Review of a three-helix minibinder against a resolvase-like protein

The target is a resolvase-like protein from Actinomycetes, and the sequence below may be only one domain of it. Resolvases as a family cut and rejoin DNA.

Target sequence: MPPVTCDPRSPRDTHPRTRCSIRVGLYQRWPTLRESDHLQTYVASQPGWHIALRSSDYASGGTLKRPGLQRILAAARSGDIDVLVVNHLYSLSRRTQHLAFVLSELTSRGVRVVSAADPALDTETAHGLFLVRVVTAVAEIEQTGAVADRRDRRRHEQLSGDESPLAG

The site is mostly one helical stretch of the target, from Ala126 to Glu142. Phe130, Val134, Val138 and Ile141 give it a greasy face, while His127, Arg133 and Glu142 add polar and charged groups. Tyr90, Arg94 and Thr96 lie beside it, as do Ala120 and Leu121.

The binder is an 81-residue minibinder.

Starting design: DEEEEEEELAELIAEAIEREIERFMAERRAEARRKGRRGVGGEYERAKRQARKVLRNEADQQPHFSEREVERAARRVDRAR

This is the structural model for those sequences.
Amino acid sequence: MPPVTCDPRSPRDTHPRTRCSIRVGLYQRWPTLRESDHLQTYVASQPGWHIALRSSDYASGGTLKRPGLQRILAAARSGDIDVLVVNHLYSLSRRTQHLAFVLSELTSRGVRVVSAADPALDTETAHGLFLVRVVTAVAEIEQTGAVADRRDRRRHEQLSGDESPLAG
Amino acid sequence: DEEEEEEELAELIAEAIEREIERFMAERRAEARRKGRRGVGGEYERAKRQARKVLRNEADQQPHFSEREVERAARRVDRAR
């Protein structure tokens, strides 16, 4: 007896071996045709997966204020996607603090996150969740301690008229 | 100086990652015992490799840490017991 986690109100499950579709969101930042083709091929290779939402941004990964990303997060909150596929995790954010937040939002809503360029980054597995915890731990270091002190020193030096981008 | 800051930051990063690896390994050892397996062969080294990959990806994509800091942290994680 296979476990089936479909919408229980769907009439489509009339045969015992019929599998439900997996609703996939795709997110890209600064998409290219090559990357889009790669992601589409990756999803097509997965049994039962189909693209339910495509979203993208032409924006810096240094902010969470990206309409395409917010559309993905809203879909996750509404239960409209089961899996989010990105090429690399950094497509979600260039900042580790923001990446940790996005991954936490997705996984807390039961949305599996998979990197097509590195499929070991798959939050349905114990190893994938371990990697999310590592990313989160690094994000916490970035917010505190020596990294914060280095940012403050660089800001102070820039206010003193030294505009050199080198900080070590 | 900058080398001392790099060593301190690398140590903080490595310690945080080592804690997550040990937490993960405790979970894996508990699962292995429940399934009657005698151990977790190779999973510790795999977890270290995967954590080092995250560090290197962070340095490449979000350069809040220097490559030297990342490599020192990665080496320390690799040698951890």

Its helix 1 lays Leu12, Ile13, Ala16, Ile17, Ile21 and Phe24 along the greasy face, with Glu20 and Glu27 paired to the target's Arg133. Helix 2 adds Arg46, Ala47, Val54, Glu58 and Gln61, and the loop after it adds Gln62, His64 and Phe65. Structures and outcomes alike are computed: every verdict on binding here comes from a predicted interface, not from an experiment.

1. The mutant is I13D, in the middle of binder helix 1. Its predicted affinity for the target is far lower than that of the best design so far, which stays unchanged. Ile13 packs against the target's Ile141; with Asp13 the model finds no placement it trusts, so there are no new contacts to read. The likely reason is that a charged side chain is a poor partner for a greasy isoleucine.

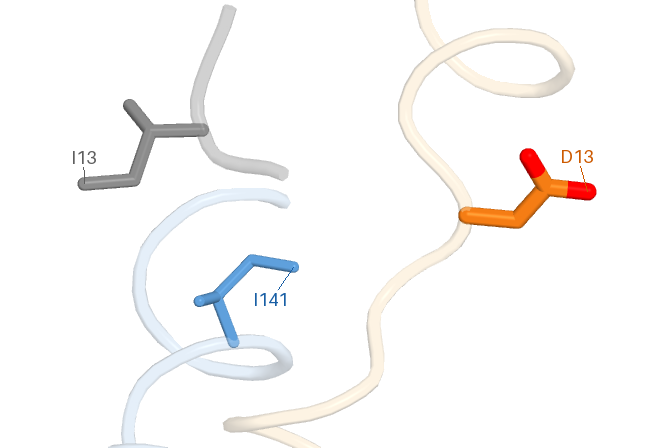
Close-up of I13D laid onto the earlier design's pose, with the old side chain gray, the new one orange and the target's Ile141 blue. These views use one predicted model apiece and draw its polar contacts as dashes; some don't hold up in repeat predictions, and the text doesn't count them.

2. The mutant is I17M/K53E, one mutation in helix 1 and one in helix 2. Its complex with the target is predicted to bind about as tightly as the best design so far, which is kept. Ile17 loses its packing on Val134, and residue 53 has no lasting contact once it is glutamate. The pose shifts: Leu55 now packs on Val134 and Val138, while Glu58 gives up its hydrogen bond to Thr96. One greasy contact probably stands in for another.

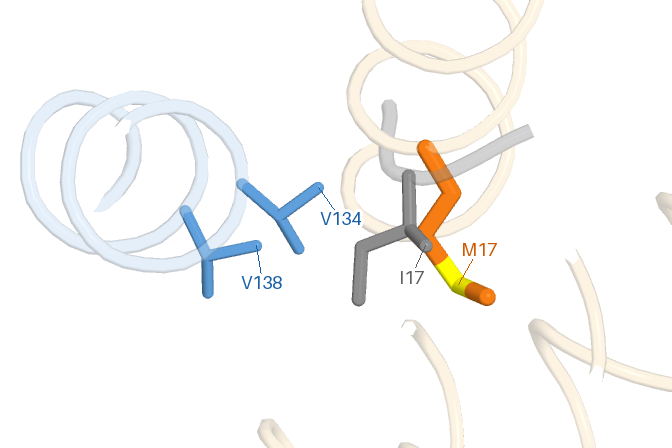
Close-up of I17M beside the target's Val134 and Val138.

3. The mutant is L9T/L12M, both mutations near the start of helix 1. Binding to the target is predicted to be on a par with the best design so far, which is not replaced. Leu9 makes only marginal contact with Ile141 and Ala146, and Thr9 packs on Val147 instead. Leu12 packs on Ile141; Met12 keeps that contact and adds Ala146, Val147 and Arg150. Against this, the pose shifts and Arg46 loses His127, which may be why the wider reach of methionine brings no net gain.

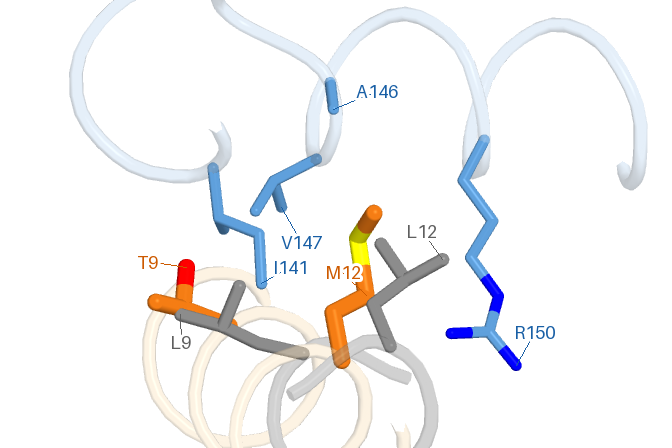
Close-up of L9T and L12M with the target's Ile141, Ala146, Val147 and Arg150.

4. The mutant is E2K/Q62N, one mutation at the start of the chain and one in the loop after helix 2. Predicted binding goes up, and this mutant becomes the best design so far. The contacts do not explain the gain. Residue 2 touches nothing before or after, and Asn62 gives up Gln62's hydrogen bonds to the target backbone at Arg94, Arg95 and Thr96. Elsewhere Glu43 now packs on His127 and Glu58 on Val138, while Phe65 loses Glu142. The two mutations are not tested apart, so neither can claim the credit.

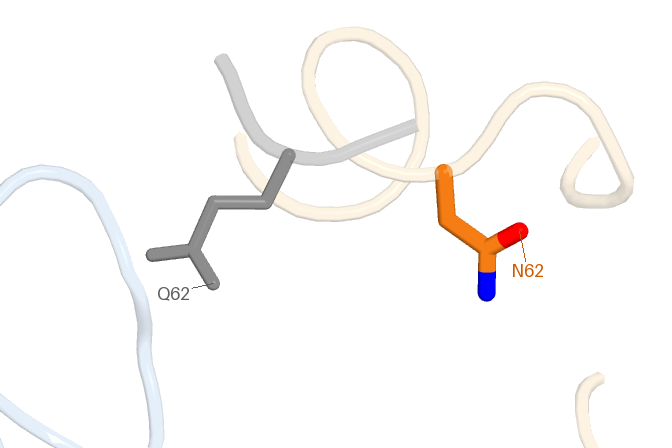
Close-up of Q62N, with the old binder laid onto the new pose and no target residue close enough to be drawn.

5. The mutant is L9Q/E20W, both mutations in helix 1. Its predicted affinity is far lower than that of the best design so far, which carries on unchanged. There, Leu9 packs on Ile141, and Glu20 forms a salt bridge with Arg133 while also touching Val134. The model cannot place the mutant with any confidence. Tryptophan cannot replace glutamate's negative charge beside Arg133, and glutamine is more polar than leucine; either change, or both, could be to blame.

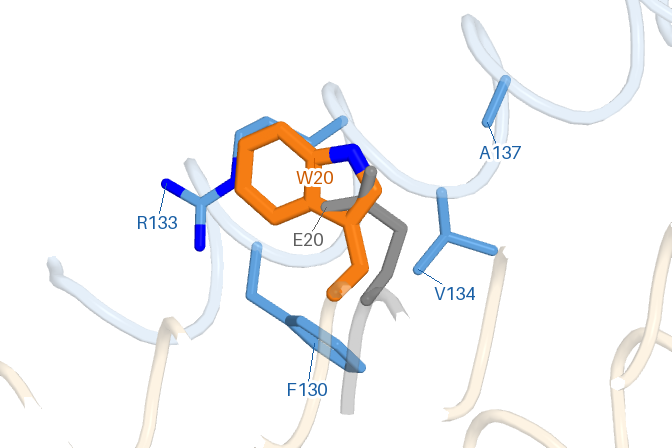
Close-up of E20W laid onto the earlier design's pose, with the target's Phe130, Arg133, Val134 and Ala137.

6. The mutant is E27D/A51L, with mutations in helices 1 and 2. Its complex with the target is predicted to bind far less tightly than the best design so far, which is retained. Glu27 holds a salt bridge to Arg133, whereas Ala51 has no steady contact. No dependable pose emerges for the mutant. Aspartate keeps the charge on a shorter side chain and leucine is much bulkier than alanine, so lost reach and added bulk are both plausible causes, and the pair leaves them unseparated.

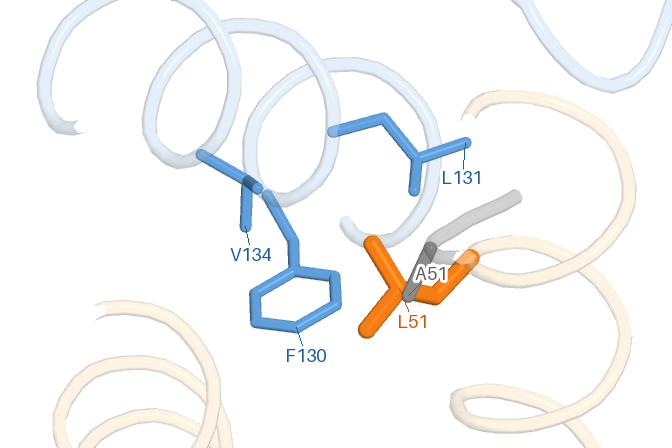
Close-up of A51L with the target's Phe130, Leu131 and Val134.

7. The mutant is V54P, in helix 2. Binding to the target is predicted to suffer a large loss relative to the best design so far, which remains in place. Val54 packs on Val134, and Pro54 holds no steady contact. The pose shifts, and Glu20's salt bridge to Arg133, Arg28's packing on Ala126 and Glu43's packing on His127 all go. Proline tends to disrupt helices, which probably explains why the damage spreads so far from one residue.

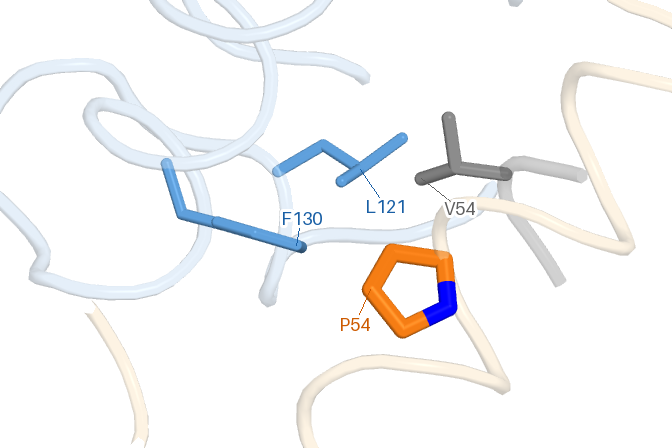
Close-up of V54P, with the old binder laid onto the new pose and the target's Leu121 and Phe130 drawn.

8. The mutant is A47M/R49H, both mutations in helix 2. Predicted binding goes down sharply, and the best design so far does not change. Ala47 packs on Phe130; Met47 covers both Phe130 and His127, while residue 49 touches nothing either way. Yet the pose shifts, Ile17 loses Val134 and Val138, and Glu20 loses its salt bridge to Arg133. The larger methionine may push the helix out of place, though R49H is not ruled out as a contributor.

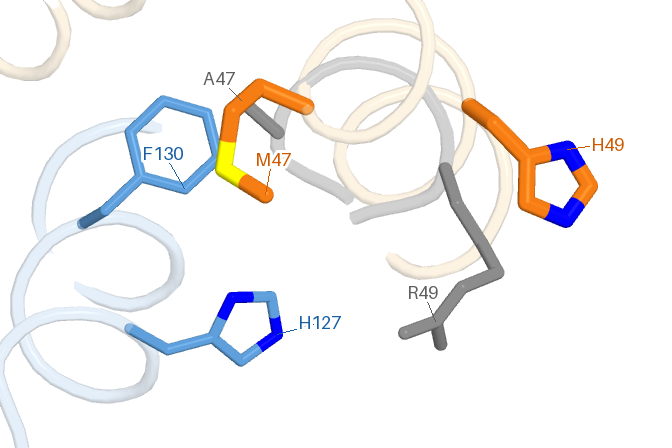
Close-up of A47M and R49H, with the old binder laid onto the new pose and the target's His127 and Phe130 drawn.

9. The mutant is E43T, in helix 2. Its predicted affinity is lower than that of the best design so far, which is kept. Glu43 packs on His127 and also hydrogen-bonds to it through its own backbone; Thr43 does neither. In the shifted pose Ala51 reaches Val134 and Val54 reaches Leu121 and Val135, but Ile17 leaves the greasy face and Glu20 its salt bridge. Threonine's smaller side chain probably cannot cover the histidine as glutamate does.

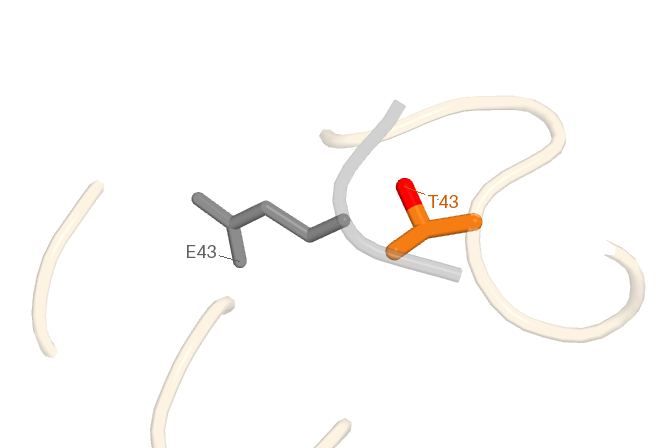
Close-up of E43T, with the old binder laid onto the new pose and no target residue close enough to be drawn.

10. The mutant is R23T/R28A, both mutations in helix 1. Its complex with the target is predicted to bind far less tightly than the best design so far, which stands. Arg23 packs on Arg133 despite the like charges, and Arg28 packs on Ala126; the replacements touch neither. Glu5 gains a salt bridge with Arg153, evidently not enough to compensate. Both new side chains are much shorter than arginine, so lost packing is the likely cause, with the shares unknown.

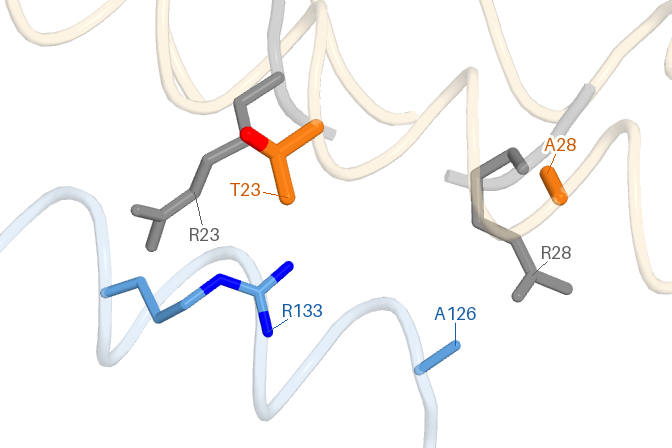
Close-up of R23T and R28A with the target's Ala126 and Arg133.

11. The mutant is E20Y/D60I, with mutations in helices 1 and 2. Binding to the target is predicted to be far weaker than for the best design so far, which is not displaced. Glu20 pairs with Arg133 and packs on Val134, while Asp60 only grazes Arg94. The mutant has no pose the model can stand behind. Tyrosine, like tryptophan before it, lacks glutamate's charge, which may be the trouble, but D60I is also present.

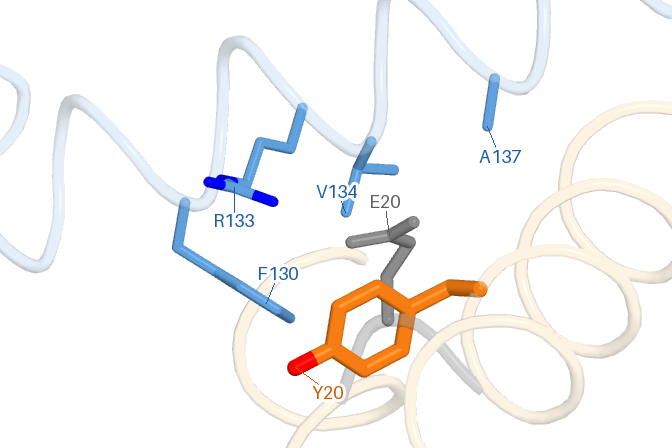
Close-up of E20Y with the target's Phe130, Arg133, Val134 and Ala137.

12. The mutant is I13N, in helix 1. Predicted binding falls steeply, and the best design so far stays as it is. Ile13 now packs on both Val138 and Ile141, and with Asn13 the model again loses confidence in any pose. Asparagine is uncharged, so charge alone cannot account for the failures here; its polarity is the likelier problem against two greasy side chains.

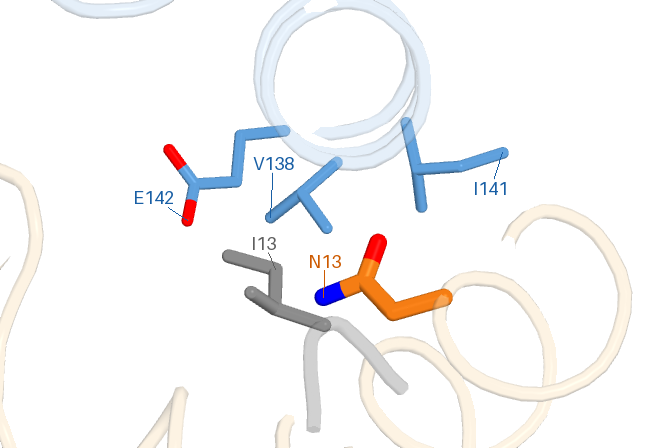
Close-up of I13N with the target's Val138, Ile141 and Glu142.

13. The mutant is R28E/E58M, with mutations in helices 1 and 2. Its predicted affinity is lower than that of the best design so far, which is retained. Glu28 makes only slight contact with Ala126, where Arg28 packs properly. Met58 still packs on Val138 and no longer sits near Glu142 with a like charge, but it loses the hydrogen bond to Thr96. That lost polar contact may outweigh the relief in charge, though R28E could matter as much.

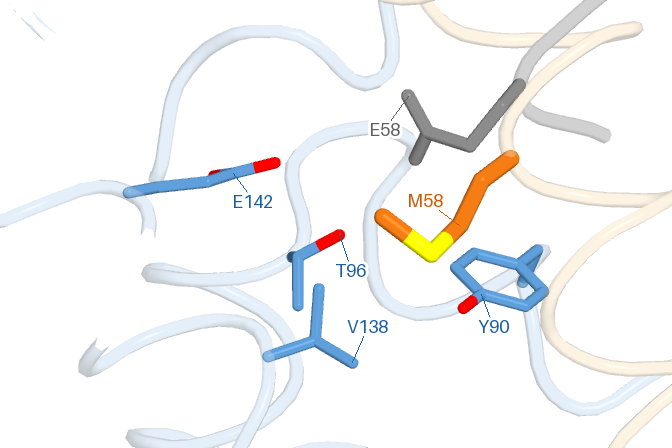
Close-up of E58M with the target's Tyr90, Thr96, Val138 and Glu142.

14. The mutant is R46K, in helix 2. Its complex with the target is predicted to bind less tightly than the best design so far, which goes forward unchanged. Arg46 packs on His127, and Lys46 does not. The pose shifts, Leu55 and Ala51 move onto Val134, and Ile17 and Glu20 lose their main contacts. Since the positive charge is conserved, the larger head group of arginine is probably what matters.

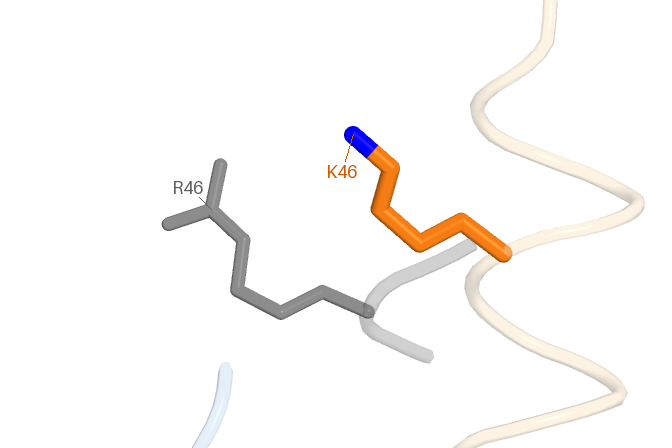
Close-up of R46K, with the old binder laid onto the new pose and no target residue close enough to be drawn.

15. The mutant is L9M, in helix 1. Binding to the target is predicted to show a loss relative to the best design so far, which is kept. Leu9 packs on Ile141; Met9 packs on Val147 instead. Glu58 and Gln61 gain Tyr90, but Ile13 loses Val138, Arg28 loses Ala126 and Glu43 loses His127. Methionine is greasy too, so the cost seems to lie in the shifted contacts rather than in polarity.

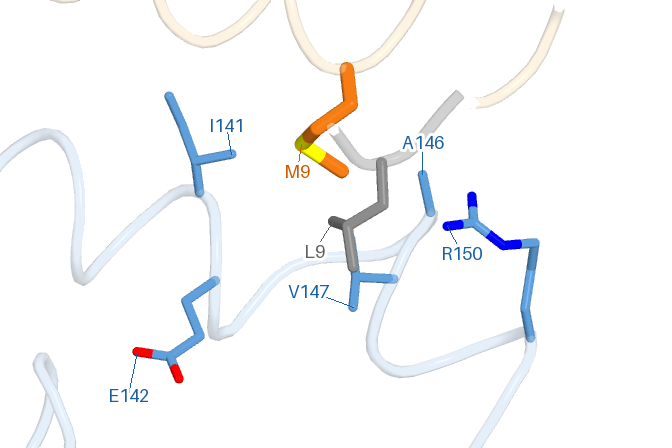
Close-up of L9M with the target's Ile141, Glu142, Ala146, Val147 and Arg150.

16. The mutant is E69G, in helix 3. Predicted binding goes up, and this mutant becomes the best design so far, adding E69G to E2K and Q62N. Residue 69 has no steady contact with the target as glutamate or as glycine, and no other contact changes. The interface therefore offers no explanation for the gain.

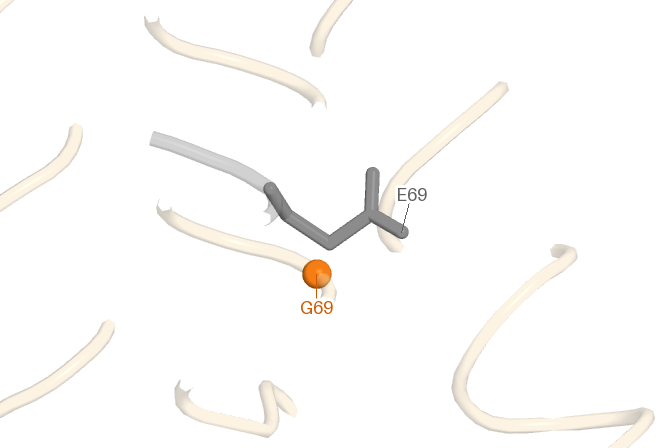
Close-up of E69G, with the old binder laid onto the new pose and no target residue close enough to be drawn.

17. The mutant is I13Q/R28Q, both mutations in helix 1. Its predicted affinity is far lower than that of the best design so far, which is unchanged. Gln13 keeps Val138 but loses Ile141, and Gln28 barely reaches Ala126. The pose shifts, costing Ile17 and Val54 their packing on Val134 and Asn57 its hydrogen bond to the backbone of Arg94. Polar glutamine probably suits the greasy patch poorly, although R28Q may share the blame.

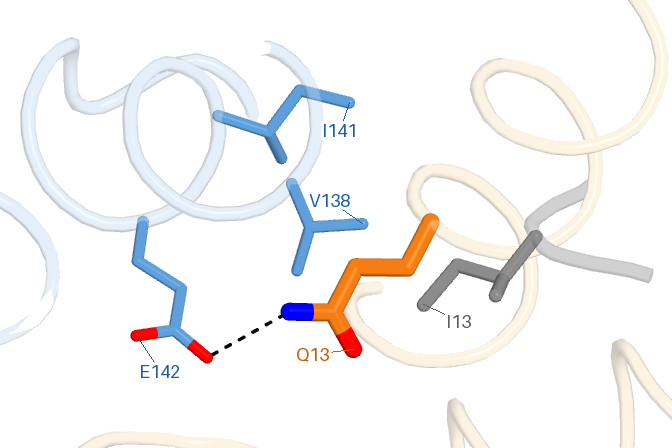
Close-up of I13Q with the target's Val138, Ile141 and Glu142.

The overall best is the starting design with E2K, Q62N and E69G, and its predicted binding is far better than the start's.

Final design: DKEEEEEELAELIAEAIEREIERFMAERRAEARRKGRRGVGGEYERAKRQARKVLRNEADQNPHFSERGVERAARRVDRAR

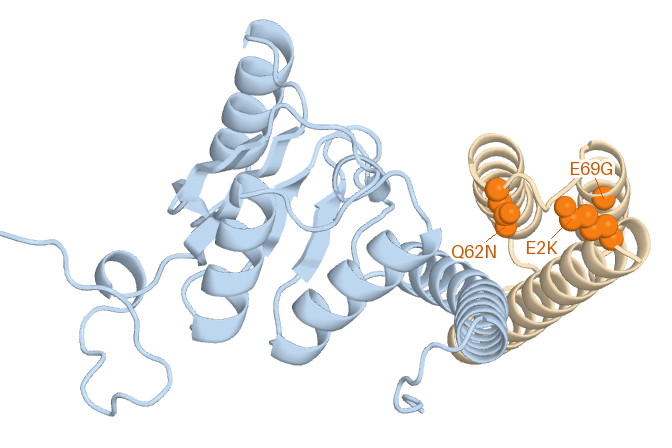
The whole final complex, with the target pale blue, the binder pale orange and the side chains that differ from the start shown as orange spheres.

What this target wants, as far as the predictions favor anything, is a greasy strip on binder helix 1 facing Val134, Val138 and Ile141. Position 13 is the clearest case: isoleucine is favored, and aspartate and asparagine each fail alone. Position 9 favors leucine over methionine, while position 17 may tolerate methionine. Around Arg133, keep acids at 20 and 27; aromatics at 20 fare badly, though only in paired mutants. Arginine at 23 and 28 also looks worth keeping, with the same caution.

On helix 2, the predictions favor glutamate at 43 and arginine at 46 to cover His127, and valine rather than proline at 54. Small alanines at 47 and 51 and a hydrogen-bonding glutamate at 58 look sensible, but those tests are all mixed. Avoid polar groups against the greasy strip and helix breakers in the contacting helices. Finally, leave room for changes away from the interface: E69G is predicted to help without touching the target.